Student: The target is a PadR family transcriptional regulator from Streptomyces.

Target sequence: MTTEATDEEPPAAWLRGVIELAAAAVLAEGDRHGYAVAQRLNEAGFGRLRGGVLYPVLARLESEGVLSSTWAAGEGGPGRKVYTLTADGERWLASQNARWGRFAARMDQLLSSTVEEGRTR

Starting binder sequence: SEDEELLELFKEVAEEYVEEAREAKKELPAEEAKEIIWELLETIYDLYEEVRKEIKGNKELLKELKDARDEFMDIMDSILDEVREEEQ

Folding the sequences together gives this model.
Amino acid sequence: MTTEATDEEPPAAWLRGVIELAAAAVLAEGDRHGYAVAQRLNEAGFGRLRGGVLYPVLARLESEGVLSSTWAAGEGGPGRKVYTLTADGERWLASQNARWGRFAARMDQLLSSTVEEGRTR
Amino acid sequence: SEDEELLELFKEVAEEYVEEAREAKKELPAEEAKEIIWELLETIYDLYEEVRKEIKGNKELLKELKDARDEFMDIMDSILDEVREEEQ
């Protein structure tokens, strides 16, 4: 079986470039508190994110209007924020998804051209 | 000064949150402890933002505040790492 930091996890530099999109995509699946976002990203293969990496991203997405949050009272601690993708966030995510599709296709084309039949130069 | 008092207040409150995180690690099941420690980490960041808005025009103290924020956030992530290691 795979290990915690497996060869299947993306390079950290790639994760830094996509973490906003990935976090928003997780929240499109349903409202979650920050720890649950990190858990879902780990399940998706992005690895175990540190709180100091993920929470500033969530806070920035909220400040930009992509997310909103409500406060849920906790019994053993200070409580927790539950994040929701806003209507503006849904539109933003749909736009970014389309842009990602084009970006990914361009990268695939560049990468495959080095080994594609007859296209060696 | 009032800005220096705000910086010290931030540190005092953040230290209380770190102590709460250490208690959660000690007293609670690992999964519950991780949730609480994440919540405390979020609260430290939010407190930083509130204090930053109150410290007006003092770039040196704002830098010290940001450095303190980073230090406490790193401490919280280290406590999280300790909880994860104990789950093995």

Tutor: All the structures and binding effects we discuss are computed predictions, and none is a measurement.

Student: What happens in the first step, Y45→H + D46→A in the binder?

Tutor: The pair is predicted to be damaging. In the binder's second helix, Y45 packs against target Y55 and P56, while D46 hydrogen-bonds to target Y55 and forms a salt bridge with target K81. The variant has no reliable bound structure, and this step alone cannot say which replacement is responsible. The parent sequence, our best design so far, stays unchanged.

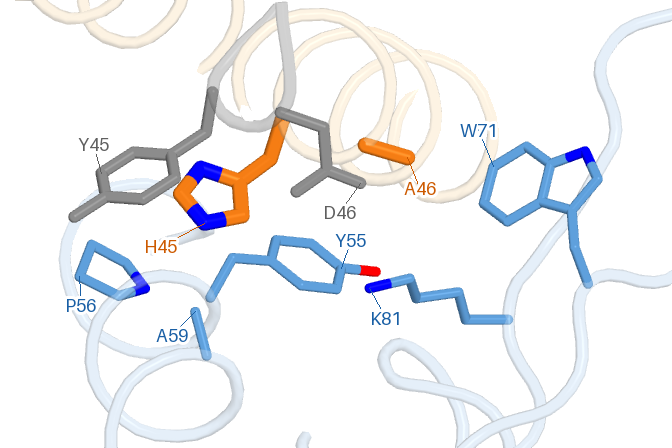
Y45→H + D46→A near target Y55, P56 and K81, with old side chains in gray, new ones in orange and target residues in blue. In every panel, a dashed line is a polar contact in that particular model; a bond that most other predictions lack is treated as absent in the text.

Student: And D46→A by itself?

Tutor: It is predicted to be neutral, and is not kept. Alanine gives up the aspartate's polar contacts but rests against target W71, while binder E42 gains hydrogen bonds to target Y83 and the K81 backbone. That points to Y45→H as the problem in the pair, perhaps because histidine offers less hydrophobic surface.

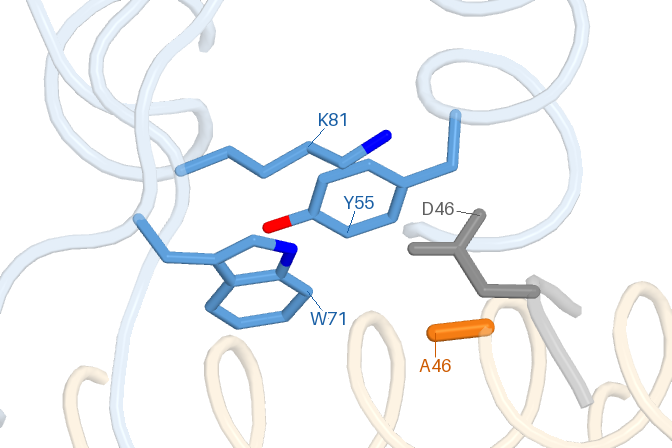
D46→A with target Y55, W71 and K81.

Student: What about L41→P + E42→R?

Tutor: Predicted binding is weaker, so both are dropped. Binder L41 lies against target G51, and binder E42 against target Y55, but the variant cannot be placed with confidence. Proline tends to disrupt a helix and arginine reverses the charge, so either could be at fault.

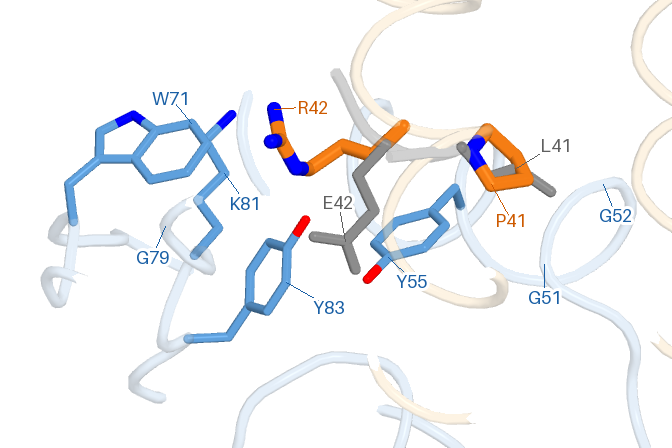
L41→P + E42→R near target G51, Y55 and K81.

Student: What does E42→H do alone?

Tutor: It is predicted to be harmful and is discarded. No dependable pose shows what replaces the glutamate's packing on target Y55. A rigid ring may fit poorly between that tyrosine and target K81.

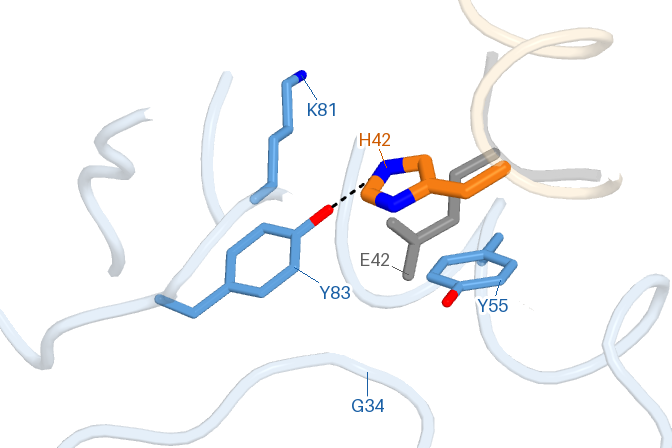
E42→H with target Y55, K81 and Y83.

Student: And E42→K?

Tutor: Lysine is predicted to weaken binding too, again leaving the pose uncertain, so E42 stays. Its positive charge would sit near target K81. Taken together, the replacements here suggest that this spot dislikes bulky or positive side chains.

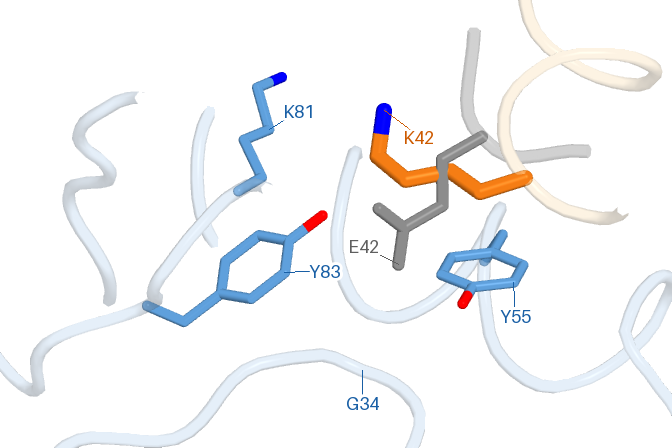
E42→K with target Y55, K81 and Y83.

Student: How does E39→F + S78→E fare?

Tutor: The combination is predicted to be deleterious and is set aside. Binder E39 lies against target R80, while S78, in the binder's third helix, only grazes target R50. Removing an acid beside an arginine is a plausible cost, but the variant's placement is unresolved and the two effects cannot be separated.

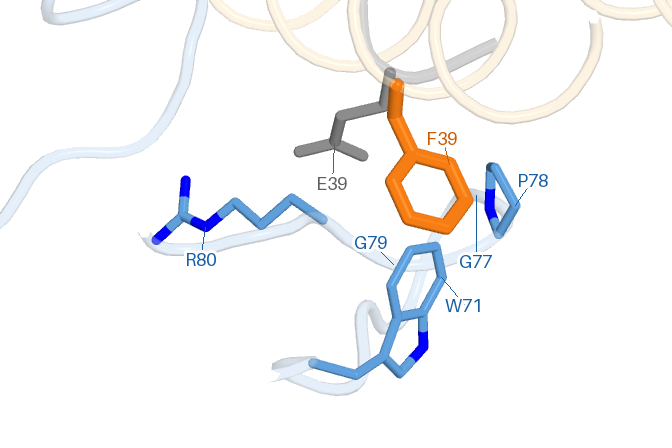
E39→F laid onto the earlier design's pose, near target P78, G79 and R80.

Student: What comes of W38→N + Y45→L?

Tutor: Predicted binding is weaker, and the parent sequence stands. Binder W38 spreads across target G34, Y35, A38, R50, G51 and L54, a surface that a small, polar asparagine could hardly cover. Leucine also removes the ring facing target Y55 and P56. Either loss could matter, and no trustworthy complex emerges.

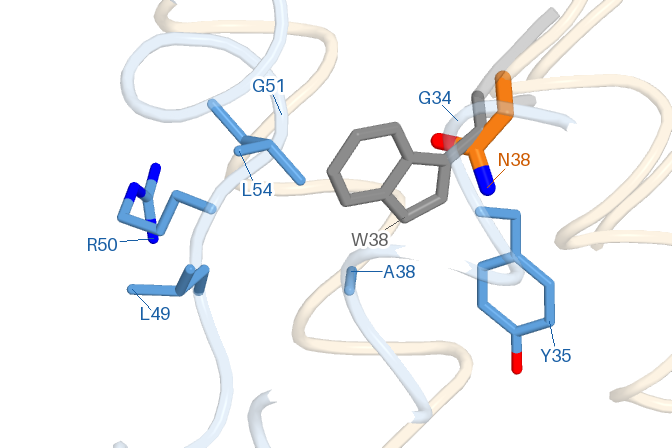
W38→N laid onto the earlier design's pose, near target Y35, A38, G51 and L54.

Student: What about D46→S?

Tutor: Serine is predicted to be beneficial, and it enters the parent sequence. It trades the aspartate's contacts with target Y55 and K81 for packing on target W71. Binder E42 gains hydrogen bonds to target Y83 and the K81 backbone, though binder D77 loses its salt bridge to target R50. A small residue seems to suit this spot, but alanine makes the same gains, so the contacts do not explain serine's advantage.

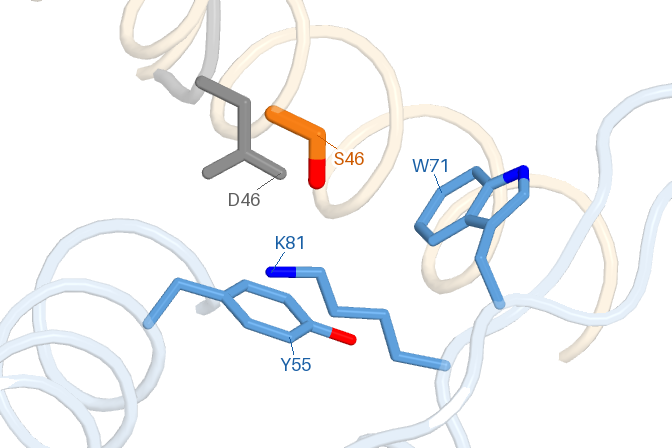
D46→S with target Y55, W71 and K81.

Student: What follows from L41→M + R84→Y?

Tutor: Predicted binding is much stronger, and both are carried forward. Binder M41 touches target G51 and Y55, as the leucine does by this stage. In the third helix, binder R84 hydrogen-bonds to the target L49 backbone but puts a positive charge beside target R48. Tyrosine loses that bond and still packs on R48, presumably without the repulsion. Binder I36 and E39 also gain contacts with the target loop from G74 to G76, while binder K34 and W38 lose some packing. Neither replacement is tested alone, so the credit belongs to the pair.

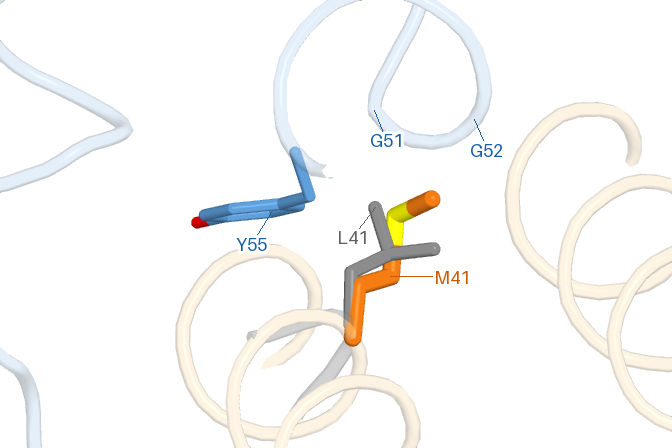
L41→M with target G51, G52 and Y55.

Student: How about M73→F?

Tutor: It is predicted to be damaging, so methionine stays. Binder M73, in the third helix, rests on target G52. Phenylalanine reaches target G51 as well, but binder D77 loses its hydrogen bond to the G52 backbone. The stiff ring may get in the way of that close approach.

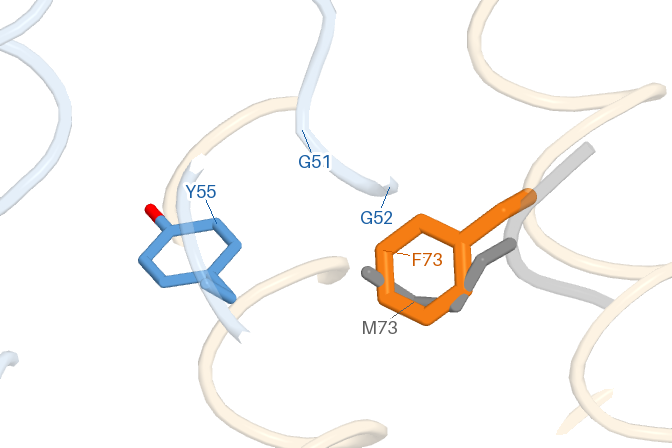
M73→F with target G51, G52 and Y55.

Student: And I36→V?

Tutor: That replacement is predicted to be tolerated, but it is not adopted. The shorter valine loses the isoleucine's contact with target G76, and binder E39 loses contacts with target G74, E75 and G77. These particular links to the loop appear to contribute little.

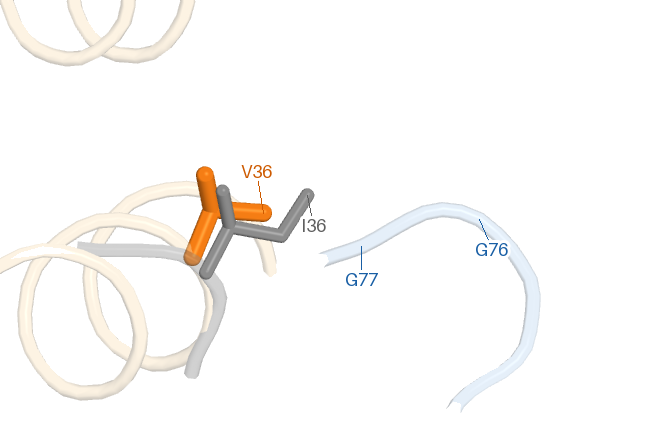
I36→V with target G76 and G77.

Student: What does T43→R + D77→R do?

Tutor: It is predicted to be severely deleterious and is rejected. Binder T43 sits against target P78. Binder D77 forms a salt bridge with target R50 in the current parent sequence and hydrogen-bonds to the backbone of target G51 and G52. Arginine at 77 would bring like charges together and could not accept those bonds, while arginine at 43 might crowd the loop. Both explanations are inferences, since the variant has no convincing pose.

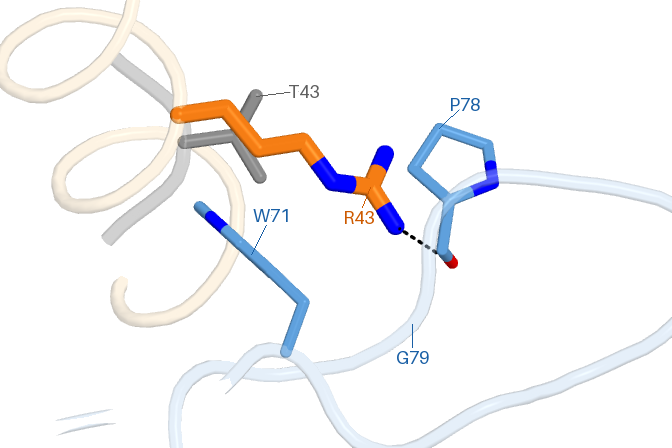
T43→R near target W71, P78 and G79.

Student: What happens with L80→D?

Tutor: This is predicted to strengthen binding, and it joins the parent sequence. Binder L80 makes no lasting contact with the target, whereas aspartate forms a salt bridge with target R48. Binder W38 also regains packing on target L49 and R50, and binder E31 hydrogen-bonds to target Q39. An acid probably suits this part of the third helix because it faces an arginine-rich loop.

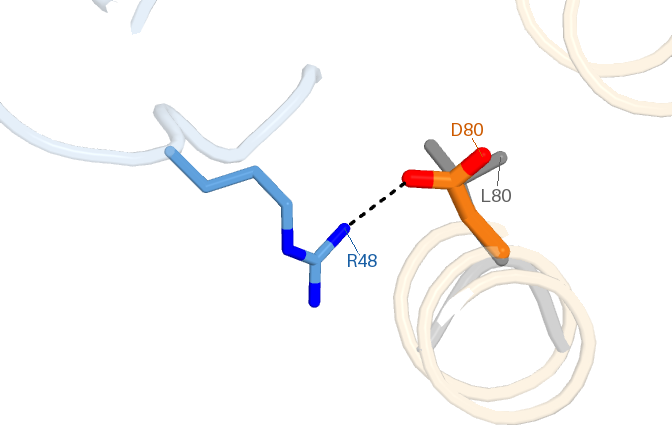
L80→D with target R48.

Student: What about E42→G + Y45→F?

Tutor: The pair is predicted to be harmless, with no gain, so it is not kept. Glycine gives up the glutamate's hydrogen bonds to target K81 and Y83 and only brushes target Y55. Phenylalanine preserves the tyrosine's packing on target Y55, P56 and A59, suggesting that the ring matters more than the hydroxyl. New contacts may offset the losses: binder K34 meets target Y35, binder W38 meets target G34, and binder T43 bonds to the target G79 backbone.

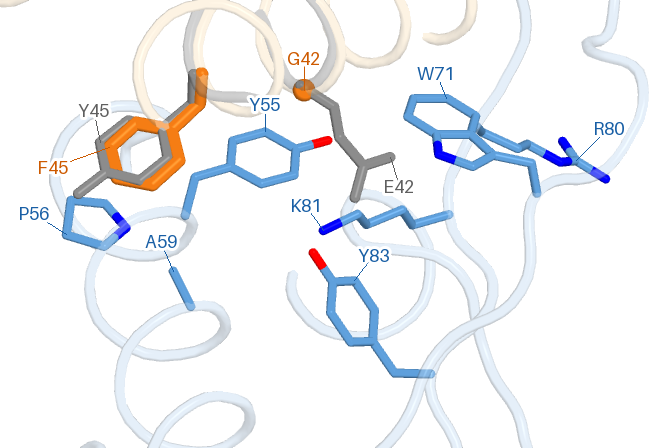
E42→G + Y45→F with target Y55, P56, A59, K81 and Y83.

Student: And E42→G + D81→Q?

Tutor: This combination is predicted to be advantageous, and both replacements are kept. Glycine again sheds the glutamate's contacts, and binder Q81 exchanges the aspartate's salt bridges with target R48 and R50 for a hydrogen bond to R48. Meanwhile, binder K34 packs on target Y35, and binder W38 adds target G34 and L54. Removing the side chain at 42 may let the helix settle more snugly. Still, glycine brings no gain when paired with F45, and Q81 is never tested alone, so neither can take sole credit.

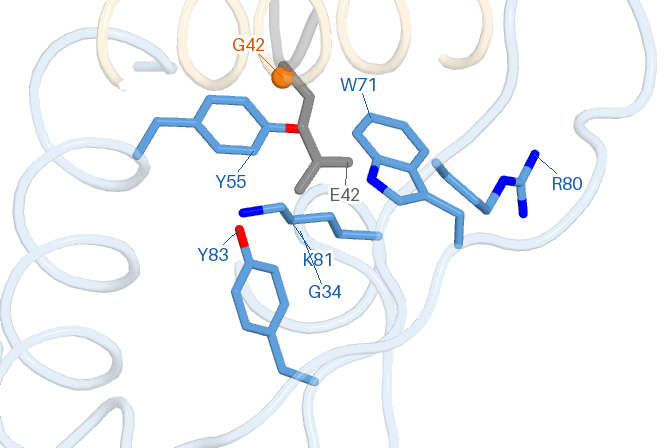
E42→G with target G34, Y55, K81 and Y83.

Student: How does E35→H turn out?

Tutor: It is predicted to be neutral, and the parent sequence keeps its glutamate. Both side chains pack against target Y35. Histidine replaces a salt bridge to target R80 with a hydrogen bond to target E75, apparently an even trade.

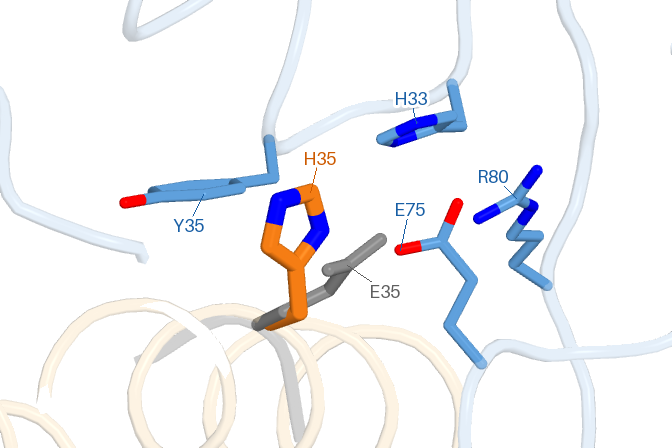
E35→H with target Y35, E75 and R80.

Student: What about E39→Q + D77→E?

Tutor: Predicted binding is weaker, so neither is retained. Binder Q39 still lies against target R80 but loses the salt bridge and the packing on target G74, and its backbone partner shifts from target G77 to P78. The longer binder E77 keeps the salt bridge to target R50 and the bond to G52, but loses the bond to G51. Binder T43 and M73 also lose packing on target P78 and Y55, respectively. Charge at 39, length at 77, or both may matter.

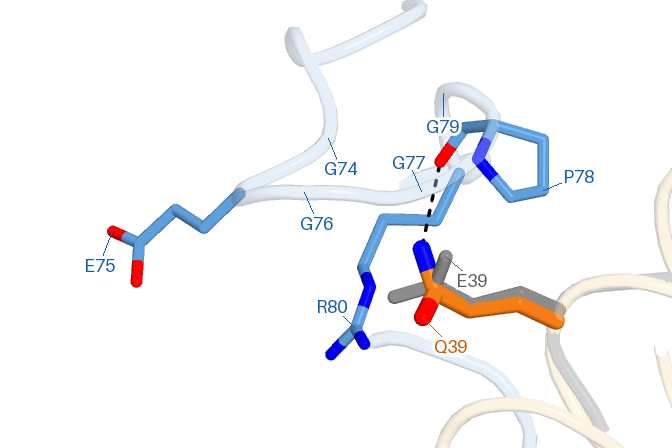
E39→Q near target G74, G77, P78 and R80.

Student: Which design is best overall?

Tutor: The one carrying L41→M + E42→G + D46→S + L80→D + D81→Q + R84→Y. Its predicted binding is much stronger than that of the starting binder, and its interface is modelled with confidence.

Final binder sequence: SEDEELLELFKEVAEEYVEEAREAKKELPAEEAKEIIWELMGTIYSLYEEVRKEIKGNKELLKELKDARDEFMDIMDSIDQEVYEEEQ

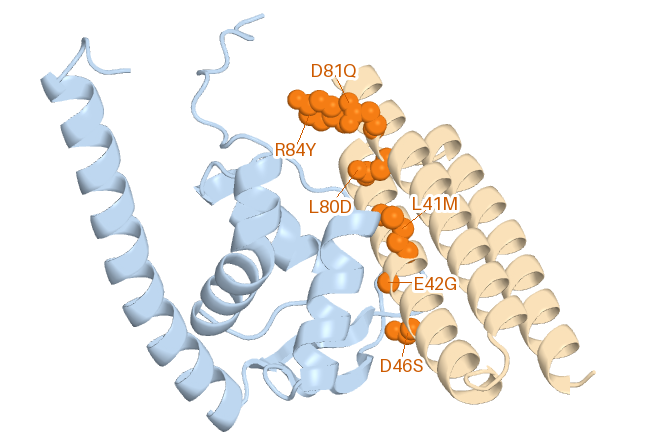
The whole final complex, with the target in pale blue, the binder in pale orange and side chains that differ from the start as orange spheres.

Student: So what does this target want from a binder?

Tutor: On the binder's second helix, the predictions favor a large aromatic, W38, over the patch around target Y35, G51 and L54, and another ring at 45 against target Y55, P56 and A59. Between them, the best design places a flexible M41 and a tiny G42. It also has a small S46 beside target W71, T43 against target P78, and an acidic E39 facing target R80.

On the third helix, they favor flexible M73 near target G51 and G52, and a short acid, D77, that reaches both their backbone and target R50. Target R48 is best met by acidic D80, alongside uncharged Q81 and Y84. Binder positions 35 and 36 look more forgiving.

The predictions argue against histidine or lysine at binder position 42, histidine at 45 and phenylalanine at 73. From paired replacements, they also suggest avoiding proline at 41, a small residue at 38, loss of the acid at 39, and positive charges facing the target's arginines.